# Designing a minibinder against a trigger factor domain

The surface covered by this binder is a stretch of β-strands and neighbouring loops, mixing hydrophobic and charged side chains. It belongs to the FKBP-type PPIase domain of trigger factor from Desulfosudis oleivorans. The 91-residue binder meets it mainly through helix 2, with support from helix 3.

Target sequence: KDAAIIDYQARLDGQPVADLPDEQEFHLRIGSGAIDKTFDQQVVGMTVGETRTFEVTFPETHGSKTLAGNTISFTVTLKSLKEEILP

Starting binder: SDELEEMLMNLYQILQMLIASPDAPEEEREMLFSEFFRLRRRTLSRIYREMDEAEDRGDDDDERAYYQALLDEVDFWEYLALALQREWEAQ

The predicted pose of the binder on its target:
């Protein structure tokens, strides 16, 4: 169970996406799919301090019409990782 | 926390607005769906943050069950929202 603390910005055709406002210090539980399952996979490969831009194509069945079937460009900065270690 | 409880109440309220608005114009329904999913992401992030903080403090079975129940509830709310959307698109 890993968590990543990230900043992200989402763009569709170079424009901000209202459904995905810029976030800072977003707590992402890896595997949760809070944004999208494929998003989590991209973050797993990042190093702390890294900024990476990648695309996520949301499924046509997504509840938001703005996102459904669209490819969104995310710029993500990995601020920290938190491994869940039981004492 | 009080903040998480407020987020959950707000998320549920948007779902209730979707249920209560079968005749709303499509633009208004799409806005409500968009707001539901936007708040859902933030609410999940907060639930997981609180779960991780509780685990760091040495949580017990009751605390773990509490947060799992919140996750299950949010999952169920998403299921309902998607079902409503499918009904509306089928019209």
């Amino acid at each position: 169970k890993d968590a990543a603390i990230i900043d992200y910005q989402a763009r569709l055709d170079g424009q901000p996406v209202a459904d995905l406002p810029d976030e800072q210090e977003f707590h992402l539980r890896i595997g949760s799919g809070a944004i999208d399952k494929t998003f989590d996979q991209q973050v797993v490969g990042m190093t702390v301090g890294e900024t990476r831009t990648f695309e996520v194509t949301f499924p046509e069945t997504h509840g938001s019409k703005t996102l459904a079937g669209n490819t969104i460009s995310f710029t993500v900065t990995l601020k920290s990782l938190k491994e869940e270690i039981l004492p | 926390s009080d903040e998480l409880e407020e987020m959950l109440m707000n998320l549920y309220q948007i779902l209730q607005m979707l249920i209560a608005s079968p005749d709303a114009p499509e633009e208004e329904r799409e806005m409500l769906f968009s707001e539901f999913f936007r708040l859902r992401r933030r609410t999940l992030s907060r639930i997981y943050r609180e779960m991780d903080e509780a685990e760091d403090r040495g949580d017990d079975d009751d605390e773990r069950a509490y947060y799992q129940a919140l996750l299950d509830e949010v999952d169920f709310w998403e299921y309902l929202a998607l079902a409503l959307q499918r009904e509306w698109e089928a019209q």

All structures and outcomes here are computed, and none is measured in a laboratory. Each design is compared with the parent sequence, the best one so far. Substitutions are always in the binder, and target residues are marked as such.

## Helix 2 and the target's strands

Binder S45, in helix 2, rests against target F26 and hydrogen-bonds to the backbone of target H27. How does S45N affect the binder?

Result: It probably underperforms the parent by a wide margin. No reliable complex emerges, perhaps because asparagine is too large for a spot so close to the target's backbone.

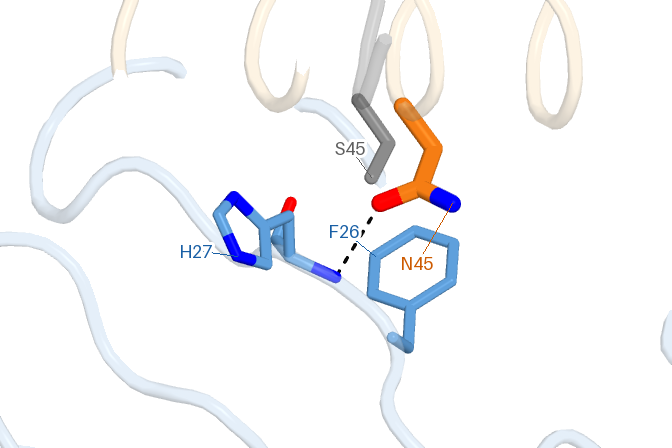
S45N beside target F26 and H27, with the old side chain gray, the new one orange and target residues blue. Only one of the repeated predictions is pictured each time, with dashes for its possible hydrogen bonds; the discussion ignores those that don't recur across predictions.

Further along helix 2, D52 hydrogen-bonds to target H27 and forms a salt bridge with target R29. Is binding enhanced by D52R?

Result: Yes, predicted binding is enhanced, and D52R joins the parent sequence. Arginine trades those partners for contact with target I5 and K82 and a hydrogen bond to target S80. Binder S45 and Y48 also settle against target H27, and Y48 against target L28. Reaching the neighbouring strands apparently outweighs the lost salt bridge.

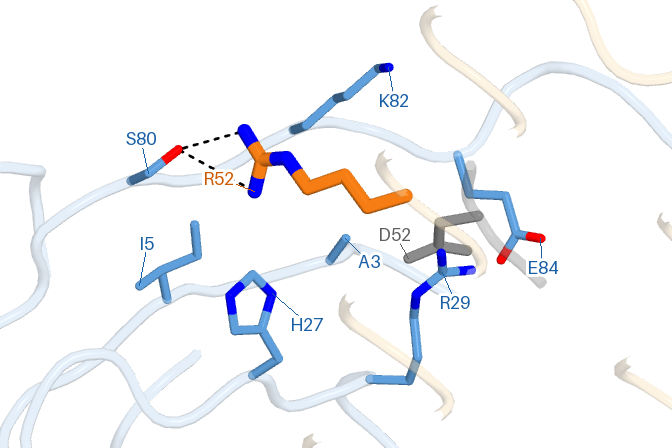
D52R with target I5, H27, R29, S80 and K82.

## The hydrophobic patch and its surroundings

In helix 2, F33 grazes target G63, and S34 hydrogen-bonds to target D19 and S64. R41 bonds to the backbone of target D19 while lying across a hydrophobic patch of target L20, F26, A34 and I35. Is F33L+S34P+R41L deleterious?

Result: Yes, it is predicted to be deleterious. L33 has no lasting contact, P34 only brushes target D19, and L41 keeps most of the patch but loses target D19 and L20. Lost hydrogen bonds or a proline-strained helix could be responsible, but no substitution can be singled out.

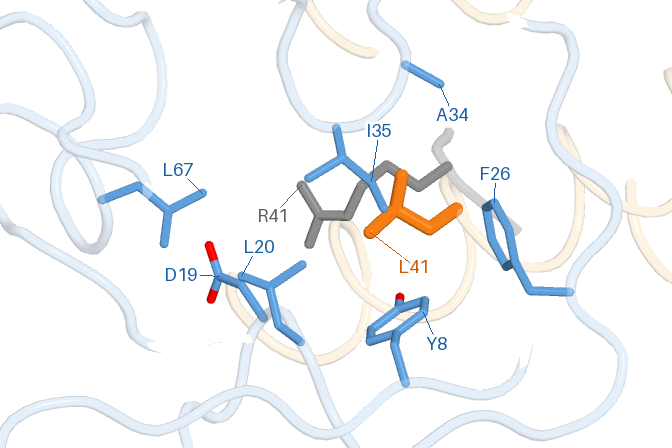
R41L with target D19, L20, F26, A34 and I35.

Binder S45 sits against target F26 and H27, R52 reaches target I5, S80 and K82, and Q85 in helix 3 bonds to the backbone of target G63. How does S45T+R52I+Q85S bind?

Result: It is predicted to bind far more weakly than the parent, with no dependable pose. Threonine may crowd position 45, but the two shortened side chains may also contribute.

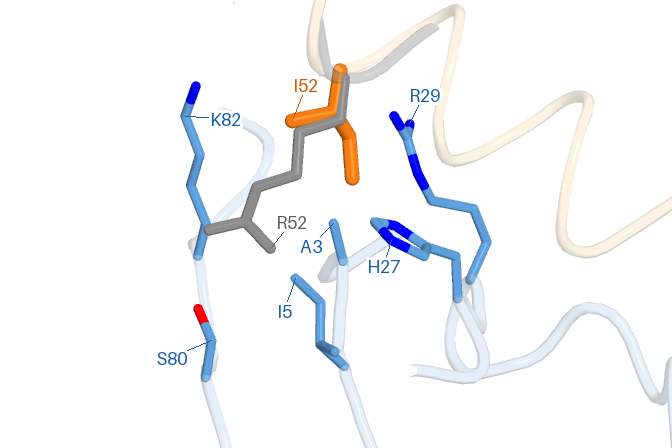
R52I laid onto the earlier design's pose, near target I5, S80 and K82.

Binder R41 spans the hydrophobic patch and reaches the backbone of target D19. What happens with R41Q alone?

Result: Binding probably deteriorates sharply, and the model finds no convincing placement. Glutamine may be too short for the backbone bond and too polar to suit the patch.

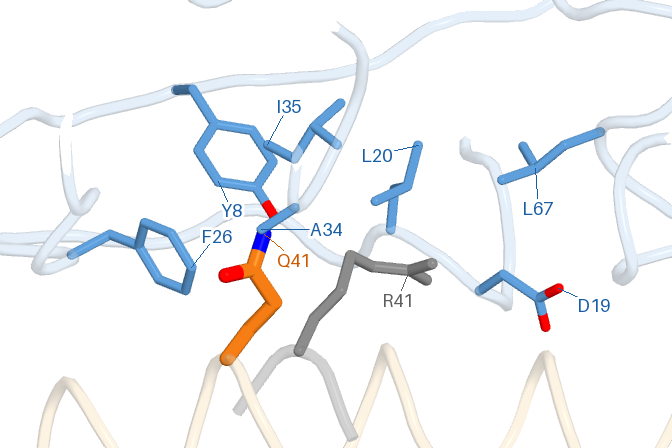
R41Q with target D19, L20, F26, A34 and I35.

## Around target F26, H27 and R29

L71, in helix 3, makes no consistent contact with the target. How should L71Y rank against the parent sequence?

Result: Below it in predicted binding. Tyrosine reaches target R29 and S32, binder Q68 bonds to target R29, and binder Y48 and R52 touch target A3. However, R52 loses target I5 and S80, and binder E55 loses a salt bridge to target R29. The ring seems to displace more useful contacts than it creates.

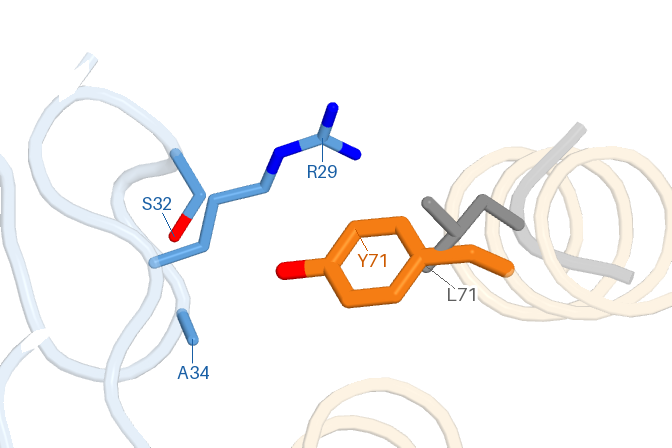
L71Y with target R29, S32 and A34.

Binder S45 keeps its backbone hydrogen bond and lies against target F26 and H27. How does S45N fare now that the parent carries D52R?

Result: It probably falls far short of the parent, again without a reliable complex. D52R does not appear to make room for asparagine.

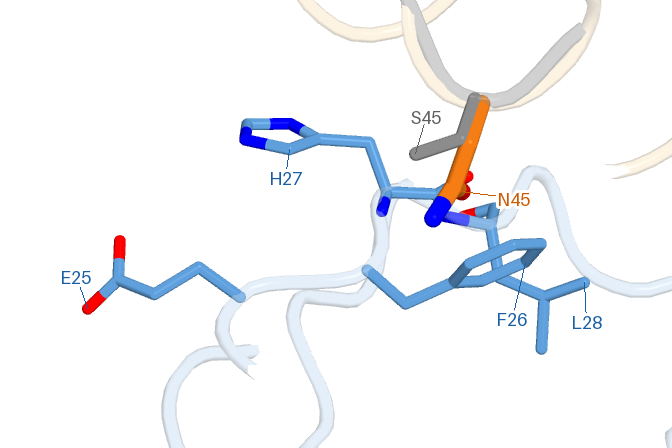
S45N laid onto the earlier design's pose, beside target E25 through L28.

Isoleucine would replace the same serine's hydroxyl with hydrophobic bulk next to target F26. Is binding enhanced by S45I?

Result: No, predicted binding is greatly diminished, and no pose can be trusted. Polar and nonpolar replacements both fare badly, which points to size as the problem.

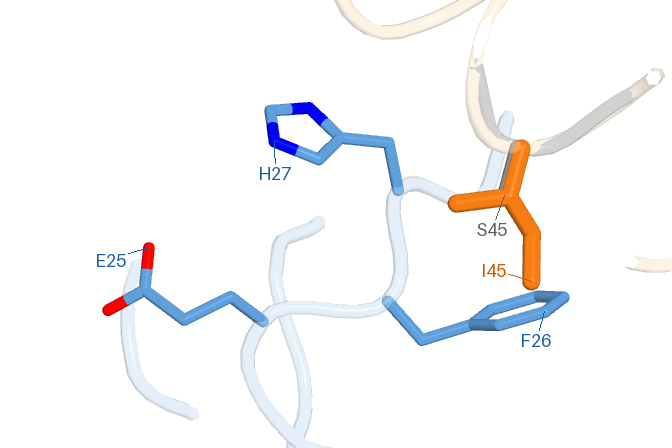
S45I laid onto the earlier design's pose, beside target E25, F26 and H27.

In helix 2, R42 forms a salt bridge with target E23 and L44 touches target A34, while E89 in helix 3 has no steady partner. Is R42T+L44E+E89N deleterious?

Result: Yes, severely so in the prediction, which yields no credible complex. Removing a salt bridge and placing an acid by the hydrophobic patch are both plausible causes, and this design cannot separate them.

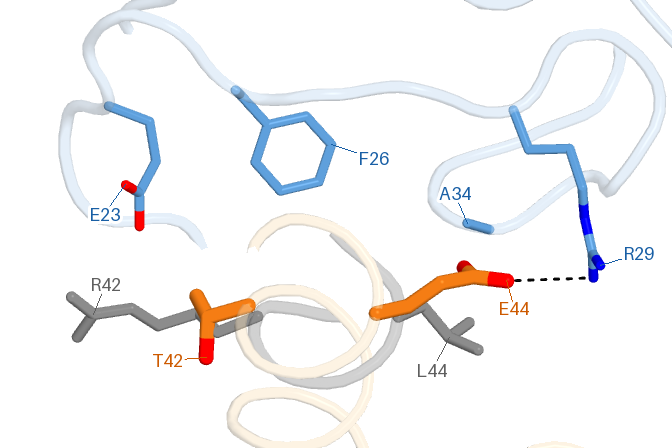
R42T and L44E with target E23, F26, R29 and A34.

Also in helix 2, Y48 covers target H27, L28 and R29, R49 touches target H27, and M51 skims target R29. How does Y48A+R49K+M51E bind?

Result: It is predicted to bind more tightly, and all three substitutions enter the parent sequence. A48 still touches target H27 and R29, K49 keeps target H27, and E51 forms a salt bridge with target R29. Binder E55 switches from target R29 to K82, and binder L71 meets target R29, while binder R42 and S45 lose some packing. Less bulk and a well-placed acid may suit the target's arginine, though the credit belongs to the group.

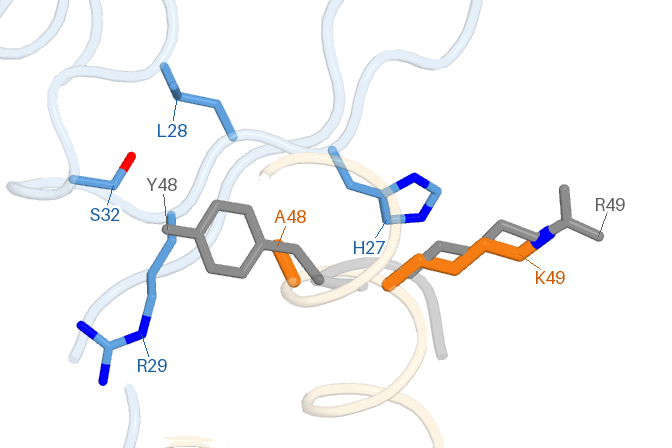
Y48A and R49K with target H27, L28, R29 and S32.

Binder L71 now rests on target R29. What happens when this parent carries L71Y?

Result: Binding probably stays level, so leucine is kept. Tyrosine simply makes the same contact. Its earlier cost may have depended on neighbours such as the bulky Y48.

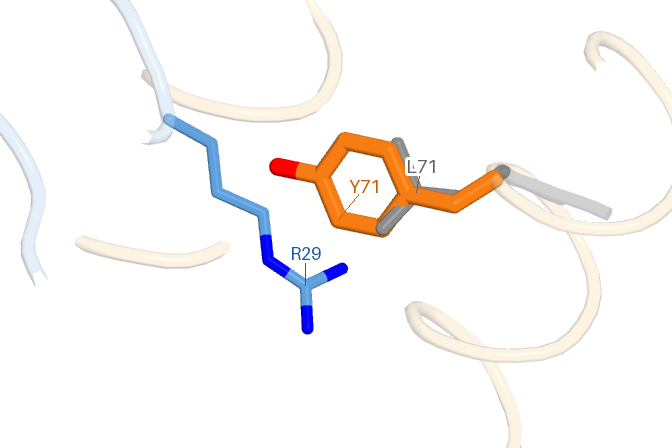
L71Y beside target R29.

## The target's loops and flanking strands

Binder R41 covers the patch and bonds to target D19, R52 meets target S80 and K82, and L82 in helix 3 lightly touches target T61, H62 and G63. How should R41I+R52F+L82E rank?

Result: Level with the parent in predicted binding, and it is not adopted. I41 retains only target F26, F52 contacts target A3, and E82 hydrogen-bonds to the backbone of target G63. That bond may offset losses elsewhere, so R41 appears replaceable in at least this combination.

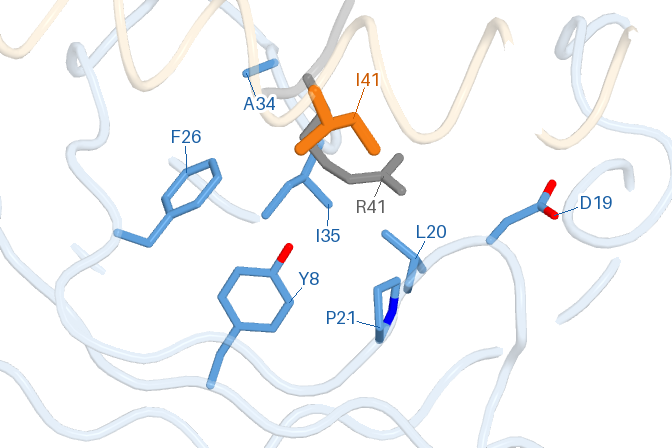
R41I with target D19, L20, F26, A34 and I35.

Q85, in helix 3, lies against target G63 and hydrogen-bonds to its backbone. How does Q85R affect the binder?

Result: It probably outperforms the parent and is carried forward. Arginine makes the same contacts, while binder F37 gains one with target H62. This loop may be better seated, but the contacts explain the gain only partly.

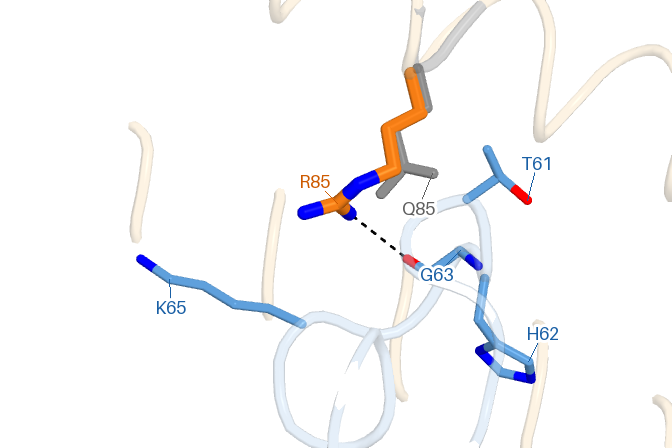
Q85R with target T61, H62, G63 and K65.

R40, in helix 2, hydrogen-bonds to the backbone of target A34. Is binding enhanced by R40G?

Result: No, predicted binding is diminished. Glycine has no steady contact, binder F37 loses target H62, and binder A48 loses target R29. Both the missing bond and glycine's tendency to loosen helices could contribute.

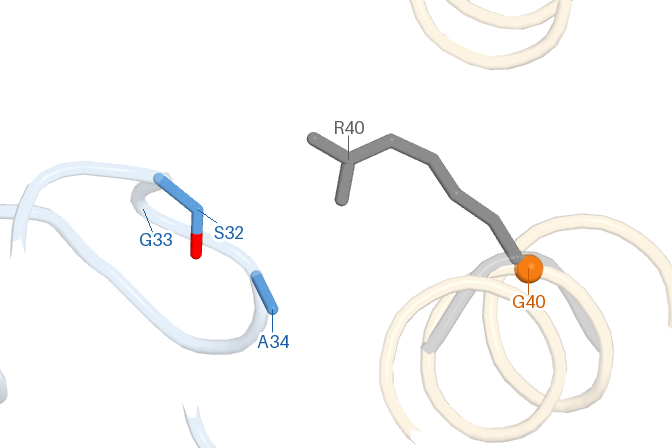
R40G with target S32, G33 and A34.

Binder S45 still touches target F26 and bonds to the backbone of target H27. Is S45A deleterious?

Result: No, it is predicted to be neutral, and serine stays. Alanine keeps the contact with target F26 without the hydrogen bond, suggesting that smallness matters more here than the hydroxyl.

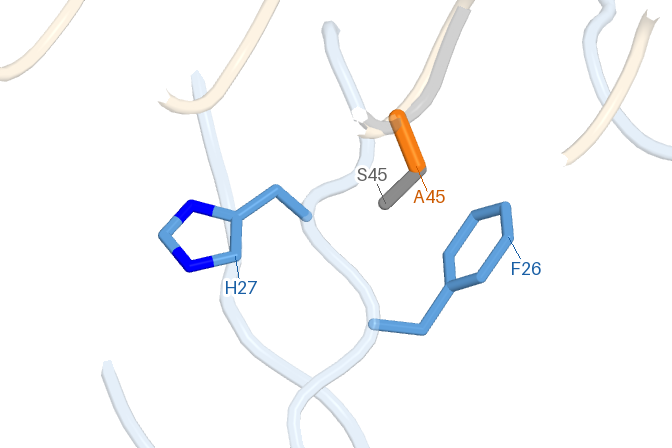
S45A beside target F26 and H27.

Binder R52 hydrogen-bonds to target S80 and lies against target K82, close to its like charge. How does R52H bind?

Result: It is expected to bind about as well as the parent, which keeps arginine. Histidine still touches target K82, and relief of charge repulsion may balance the lost hydrogen bond.

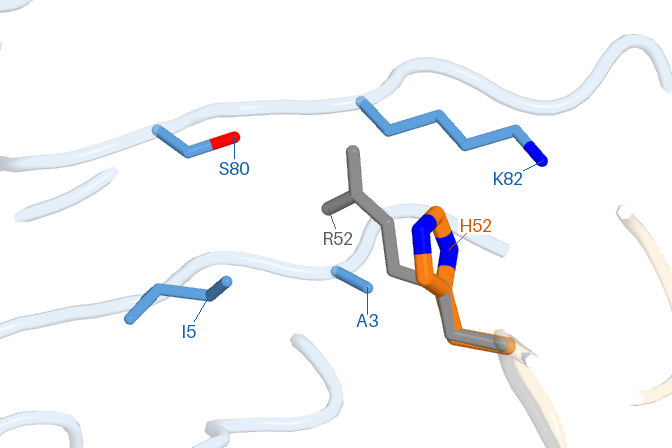
R52H with target A3, I5, S80 and K82.

## What this target wants from a binder

The best design carries Y48A+R49K+M51E+D52R+Q85R. Its interface is modelled with confidence, and its predicted binding is far better than that of the starting binder.

Final binder: SDELEEMLMNLYQILQMLIASPDAPEEEREMLFSEFFRLRRRTLSRIAKEEREAEDRGDDDDERAYYQALLDEVDFWEYLALALRREWEAQ

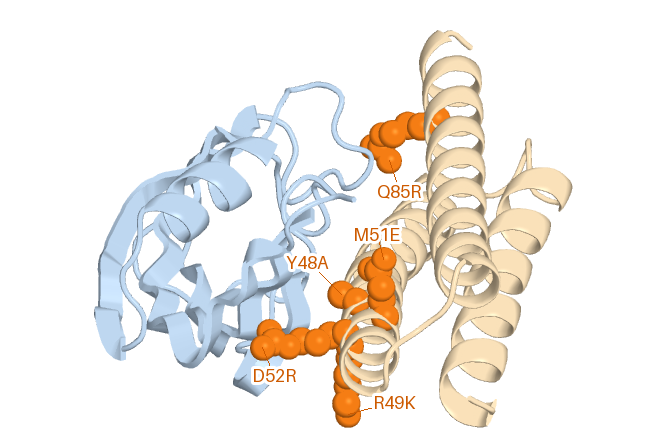
The final complex, with the target pale blue, the binder pale orange and side chains that differ from the start shown as orange spheres.

The predictions favor a small residue, serine or alanine, at binder position 45, facing target F26 and H27. They favor arginine at 41 across the hydrophobic patch, although isoleucine is tolerated in one combination. Arginines at 40 and 85 suit the exposed backbone of the target's loops. Position 52 prefers arginine to aspartate, and histidine serves about equally well. Around target H27 and R29, A48, K49 and E51 are favored as a set.

The predictions argue against larger side chains at 45, glutamine at 41 and glycine at 40, and tyrosine at 71 offers no gain. Binder S34, R42 and L44 are sensible to keep, though the evidence against changing them comes only from combined substitutions.